Side-chain swaps in a minibinder against an AcrR family regulator

The starting design is a 64-residue minibinder with three helices, and it has no reliable placement on its target, an AcrR family transcriptional regulator from Thermomonosporaceae. All structures and outcomes here are computed, and none has been confirmed by experiment.

Target: MGEVDERVLAMAARLFGRLGYDATTLEMVRGAAGAGAEDSVLLKSGKDELYLAVLRGLYEMESESLEAAYREGDGGIAGLHGLVDAFFDFVIDHPEFAAMWWQRGLKDASDLPPLEQDYPPPLLTYLAERPWPGLPGTLDRHFLSWIIVWTVSGFIHSGYPDETGRRRHADHRPTVALVRARLHDLVTRAV

Starting binder: FDFKFPGFNPKERKAVIFVYLEDQDEEEDKEFLEELEEYRGKMSEEDYQDILDIFEEAKEYYGR

Co-folded model of the target and the binder:
């Protein structure tokens, strides 16, 4: 991928995250990407292809992080907690993932075909479909995967109201630590 | 940054500029302002001032 296409992809991801698919135009992406953007193969492909390229890139990065955590895990509860941390860290580093996920649930990009069959979050693959000999066979790993996705993405996208009513976000490290710890507590209880 | 924005409304302009400036350092911010000044004669004063206001707001937002 060329340098200009990397800039276009990065700017598109941020704009889709901030405004959603429907409100983002190719002209906005070109403006943010700057000089040379008119030569971008990604921009010339159209908005629907650009949006899919952003999703593929995010899912590839998520998969790389989860693969590393899965390989280092024990196939049991410790490995599951490692996977949770890897996913949590990925969404912190790529908040557009959470934003785009929630926006689609609110009917953004509704003129595109359903994407979930072709682009399920990689966490579902690693937790629901990979071997976990150290976890109970009665554990609903598919649903647990969704609990993790909803919790992390919801926190990163929307924040966490503290006991004073102030909404804290991922830049407030004590809140990140709290949410992470409570998610790990829930995961322990689910196993 | 492409200072030719035919068709941007003010809200969309703000989003584009914030996204562009997110990972900038102080030297890159200076370059943005220099390029804006070079383009000033090719835009309305209203657009110039709007972009400058957005730039200052983004600097404050990102802690620069």
């Amino acid at each position: 991928m060329g340098e200009v296409d990397e800039r276009v992809l990065a700017m598109a991801a941020r704009l889709f995250g901030r405004l959603g698919y429907d409100a983002t135009t190719l002209e906005m992406v070109r403006g943010a990407a700057g000089a040379g953007a008119e030569d971008s193969v990604l921009l010339k492909s159209g908005k629907d292809e650009l949006y899919l390229a952003v999703l593929r890139g995010l899912y590839e990065m998520e998969s790389e992080s989860l693969e590393a955590a899965y390989r280092e895990g024990d196939g049991g509860i410790a490995g599951l907690h490692g996977l949770v941390d890897a996913f949590f860290d990925f969404v912190i580093d790529h908040p557009e993932f959470a934003a785009m996920w929630w926006q689609r649930g609110l009917k953004d990009a509704s003129d595109l075909p359903p994407l979930e069959q072709d682009y399920p979050p990689p966490l579902l693959t690693y937790l629901a479909e990979r071997p976990w000999p150290g976890l109970p066979g009665t554990l609903d790993r598919h649903f647990l995967s969704w609990i993790i996705v909803w919790t992390v993405s919801g926190f990163i996208h929307s924040g966490y109201p503290d006991e004073t009513g102030r909404r804290r976000h991922a830049d407030h490290r004590p809140t990140v630590a709290l949410v992470r710890a409570r998610l790990h507590d829930l995961v322990t209880r689910a196993v | 940054f492409d200072f030719k924005f035919p068709g941007f409304n003010p809200k969309e302009r703000k989003a584009v500029i914030f996204v562009y400036l997110e990972d900038q350092d102080e030297e890159e911010d200076k370059e943005f302002l220099e390029e804006l000044e070079e383009y000033r004669g090719k835009m309305s004063e209203e657009d110039y001032q709007d972009i400058l206001d957005i730039f200052e707001e983004a600097k404050e937002y990102y802690g620069r």

The first design swaps Val19Gln and Tyr20Leu in binder helix 1, where the uncertain placement leaves the old residues without known partners. It scores below the start and also lacks a dependable pose, so contacts cannot explain the drop.

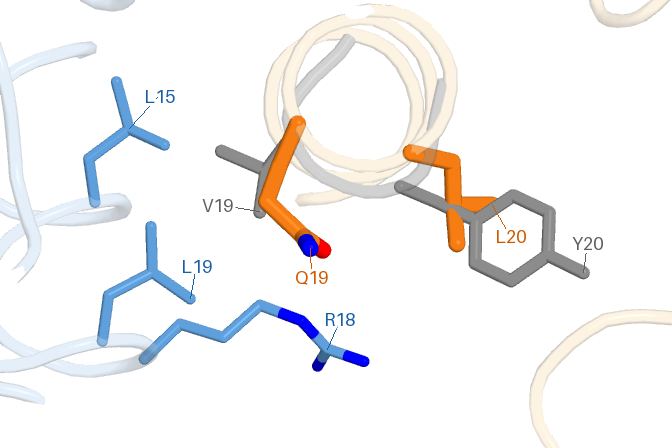
Val19Gln and Tyr20Leu near target Leu15, Arg18 and Leu19, with the old binder laid onto the new pose (old side chains gray, new orange, target residues blue). Only one of the repeated predictions is pictured each time, with dashes for its possible hydrogen bonds; the description keeps to bonds found in a majority of the models.

Phe1Leu, at the binder's N-terminus, comes with Glu22Tyr in helix 1. Neither old residue has an established contact. Predicted binding is reduced, and the placement stays unresolved.

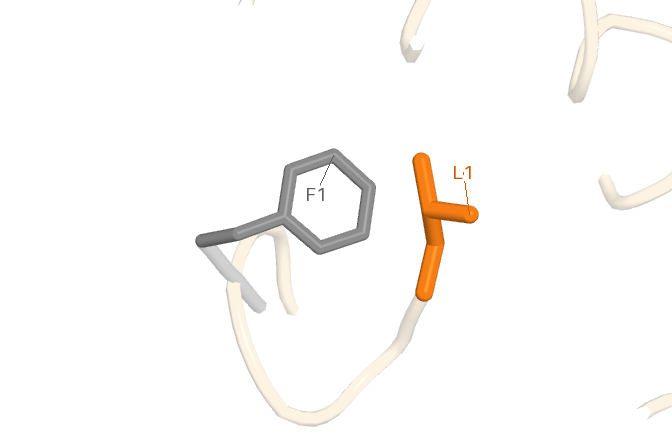
Phe1Leu, with the old binder laid onto the new pose and no target residue near enough to draw.

Ala15Val enlarges a small helix 1 residue whose partners are unknown. This design scores below the start, again without a settled pose. Valine suits helices less well than alanine, which may contribute.

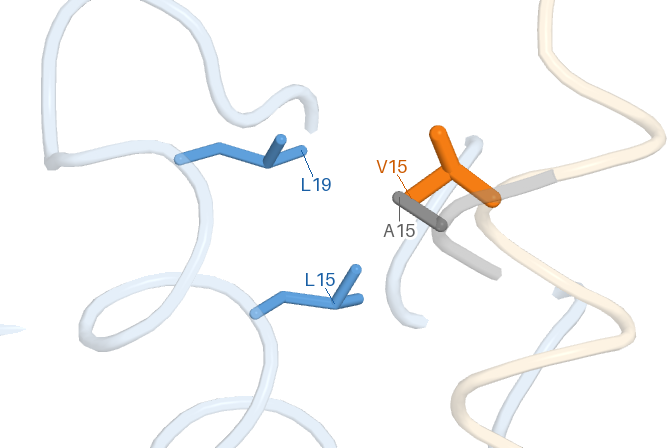
Ala15Val with target Leu15 and Leu19.

Phe8Tyr in the N-terminal loop and Tyr61Leu in helix 3 alter two aromatic residues with no assigned contacts. Predicted binding is essentially unchanged, and the start is kept. Tyr8 rests against target Glu27 and hydrogen-bonds to the backbone of target Glu27 and Gly31, while Leu61 finds no consistent partner.

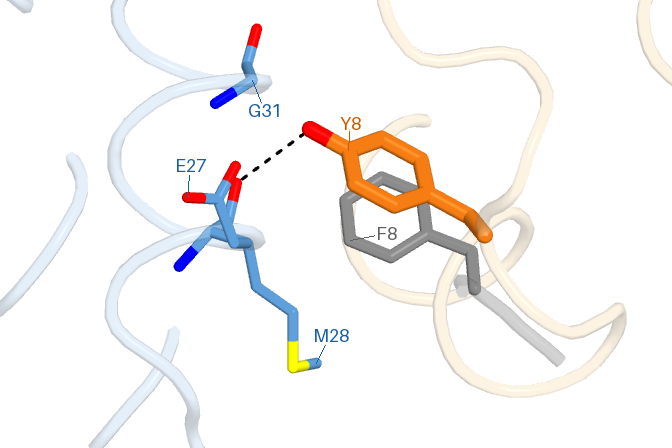
Phe8Tyr with target Glu27, Met28 and Gly31.

Lys4Glu reverses a loop charge and Glu22Gln removes one from helix 1, both at positions without known partners. The design scores about level with the start and is set aside. Gln22 lies against target Arg14, and Glu4 makes no lasting contact.

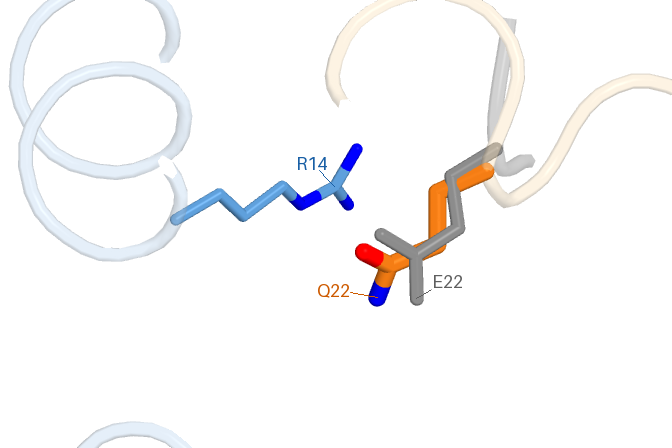
Glu22Gln with target Arg14.

Glu12Lys and Ala15Ser change two helix 1 residues whose contacts are likewise undefined. The pair scores below the start, and no trustworthy pose emerges to show why.

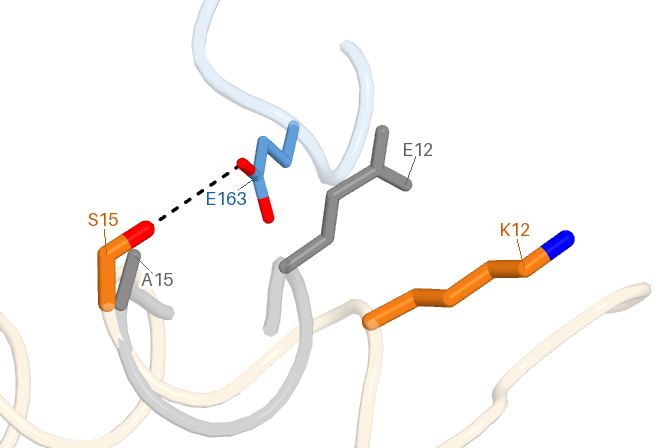
Ala15Ser and Glu12Lys with target Glu163, the old binder laid onto the new pose.

Tyr20Ser and Tyr61Asn replace rings of unknown role in helices 1 and 3 with small polar groups. Predicted binding is reduced. The placement remains uncertain, and the two effects cannot be separated.

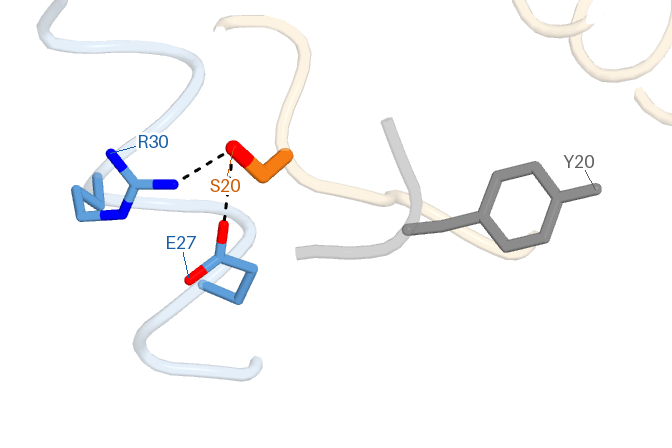
Tyr20Ser with target Glu27 and Arg30, the old binder laid onto the new pose.

Phe18Met exchanges a rigid helix 1 ring, with no defined partner, for a flexible nonpolar chain. The design scores above the start and becomes the current lead. The binder now has a defined pose, with Met18 against target Arg18. Methionine may fit along the arginine's hydrocarbon stem more easily than phenylalanine does.

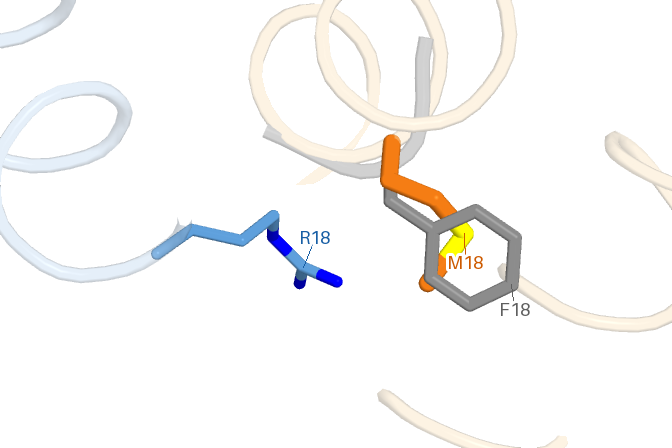
Phe18Met with target Arg18.

Lys11Glu reverses the charge of a helix 1 residue that has no stable contact in the current lead. Predicted binding is reduced. Glu11 has no regular partner either, so contacts leave this loss unexplained.

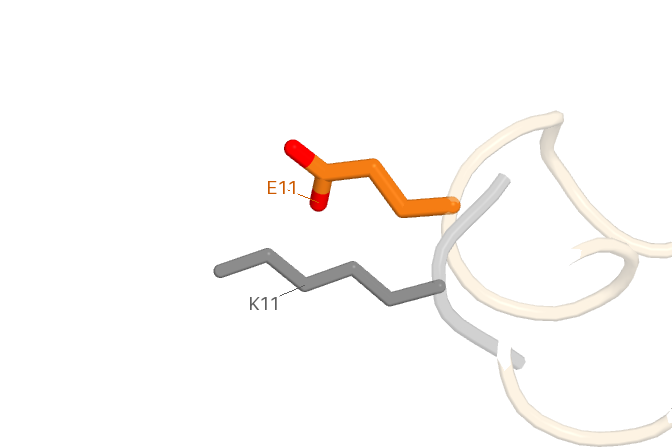
Lys11Glu, with no target residue near enough to draw.

The next design combines Phe8Lys and Val19Ala. Phe8 lies against target Glu27 and Met28, and Val19 against target Met11, Arg14 and Leu15. It scores below the current lead. Lys8 holds no contact, and Ala19 loses target Met11 but keeps the other two, adding a backbone hydrogen bond to Arg14. Binder Val16 and Tyr20 come away from target Gly31 and Ala32, respectively. Lost nonpolar packing probably outweighs the additions, which include a hydrogen bond from binder Tyr62 to target Arg18.

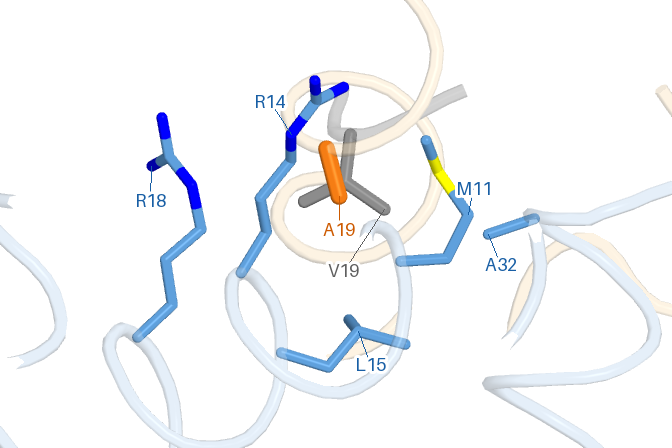
Val19Ala with target Met11, Arg14, Leu15, Arg18 and Ala32.

Asp2Arg changes a loop residue that grazes target Arg30, and Tyr20Phe takes the hydroxyl off a ring resting on target Ala32. Predicted binding is reduced. Phe20 keeps its contact and binder Tyr62 again bonds to target Arg18, but Arg2 has no partner. Repulsion from target Arg30 or loss of the hydroxyl could be responsible.

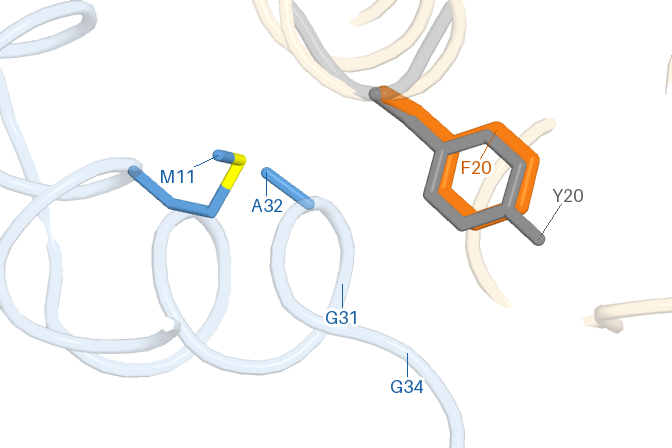
Tyr20Phe with target Met11, Gly31, Ala32 and Gly34.

Phe1Tyr adds a hydroxyl to the terminal residue, which only brushes target Gly31. The design scores far below the current lead, and the binder loses its defined pose. So slight a contact does not explain so large a loss.

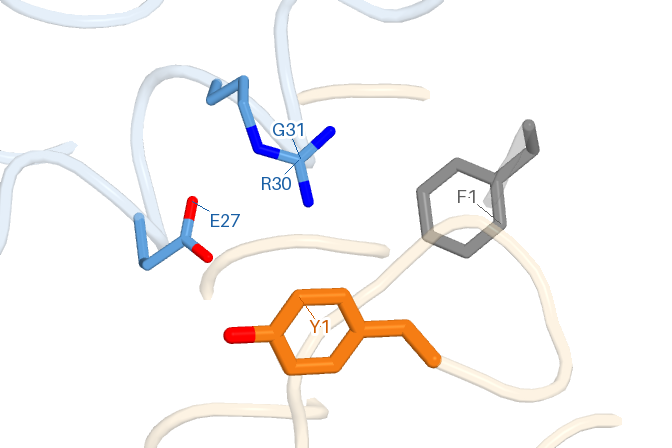
Phe1Tyr with target Glu27, Arg30 and Gly31, the variant laid onto the earlier design's pose.

Glu12Gln neutralizes a helix 1 residue lying against target Met28, while Tyr39His alters a helix 2 residue with no persistent target contact. Predicted binding is greatly improved, and both swaps pass into the current lead. Gln12 keeps the Met28 contact and hydrogen-bonds to the backbone of target Ala23, and binder Tyr62 bonds to target Arg18. His39 stays off the interface. An amide can donate a hydrogen bond where a carboxylate cannot, and is easier to bury, so Gln12 is the likelier cause, though it is not tested alone.

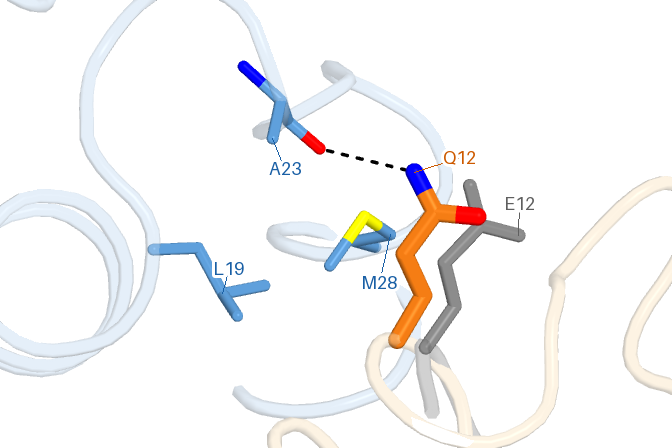
Glu12Gln with target Leu19, Ala23 and Met28.

Val16Ser puts a small polar group in place of a helix 1 residue nestled against target Met28, Gly31 and Ala32. This design scores far below the current lead. Ser16 only skims target Leu15, Met28 and Ala32, and probably leaves this nonpolar patch poorly filled. New contacts from binder Ala15 to target Arg18, and from the backbone of binder Val19 to target Arg14, do not compensate.

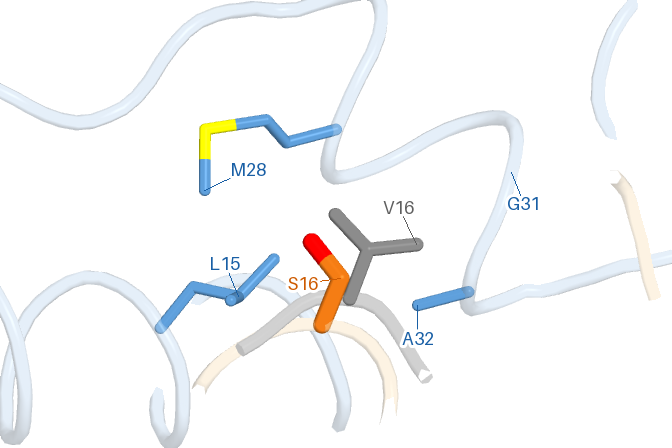
Val16Ser with target Leu15, Met28, Gly31 and Ala32.

Lys11Glu returns alongside Tyr61Glu. In the current lead, Lys11 lightly touches target Leu19, and Tyr61 makes marginal contact with target Arg18. Predicted binding is improved, and this design takes over as the current lead. Glu11 settles against target Leu19, and Glu61 forms a salt bridge with target Arg18. Because Lys11Glu alone scores below an earlier lead, the salt bridge is the more plausible source of the gain, although the changed background leaves this open.

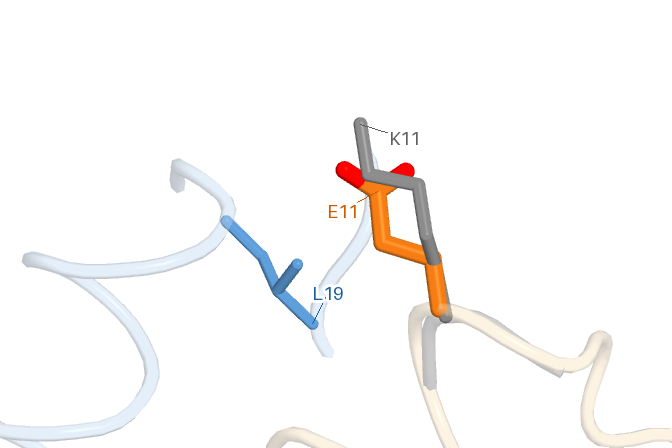
Lys11Glu with target Leu19.

Ala15Leu enlarges a residue that sits against target Leu19, and Asp23Gly removes a loop carboxylate that forms a salt bridge with target Arg14. The design scores far below the current lead. Leu15 reaches target Leu15, Arg18 and Leu19, and binder Val16 gains target Gly31, but Gly23 hardly meets target Arg14. Binder Gln12 loses its backbone hydrogen bond, and binder Met18 and Glu22 no longer lie against their arginines. The larger leucine may displace the helix, the missing salt bridge may loosen it, or both.

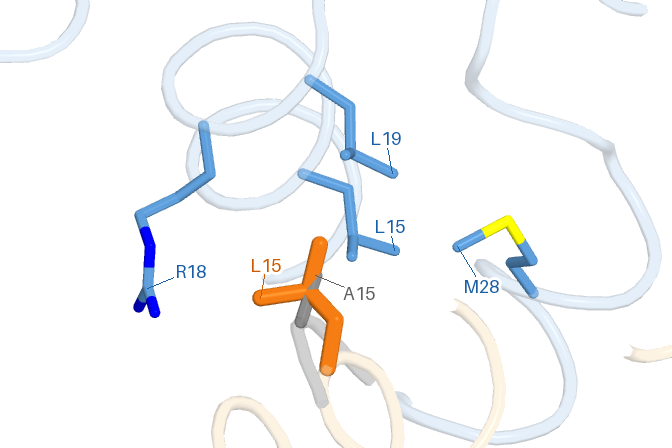
Ala15Leu with target Leu15, Arg18, Leu19 and Met28.

The best design overall carries Lys11Glu, Glu12Gln, Phe18Met, Tyr39His and Tyr61Glu. It scores far above the start, and its interface is predicted with confidence.

Final binder: FDFKFPGFNPEQRKAVIMVYLEDQDEEEDKEFLEELEEHRGKMSEEDYQDILDIFEEAKEEYGR

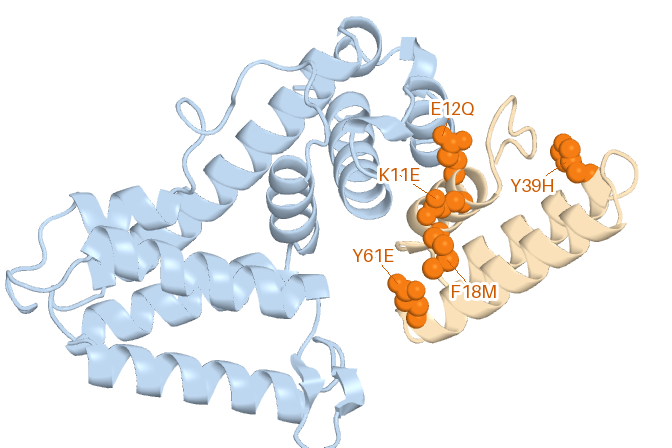
The final complex, with the target pale blue, the binder pale orange and the side chains that differ from the start as orange spheres.

Against this target, the predictions favor a binder that lays helix 1 across a largely nonpolar helical surface and pairs acids with the neighboring arginines. Binder Val16 covers target Met28 and Ala32, Val19 meets target Arg14 and Leu15, and Phe8 and Tyr20 add rings against target Met28 and Ala32, respectively. Binder Ala15 and Glu11 sit against target Leu19, while a neutral amide at binder position 12 reaches the backbone of target Ala23. Target Arg14 takes salt bridges from binder Glu22 and Asp23. Target Arg18 takes a flexible methionine at binder position 18, a salt bridge from Glu61 and a hydrogen bond from Tyr62.

The clearest predicted liabilities are serine at binder position 16 and tyrosine at position 1. Every design that replaces binder Ala15, Val19, Tyr20 or Asp23 also scores below its lead, although most of those swaps come in pairs. The predictions therefore favor keeping position 15 small, the central packing nonpolar and the acids beside the target's arginines.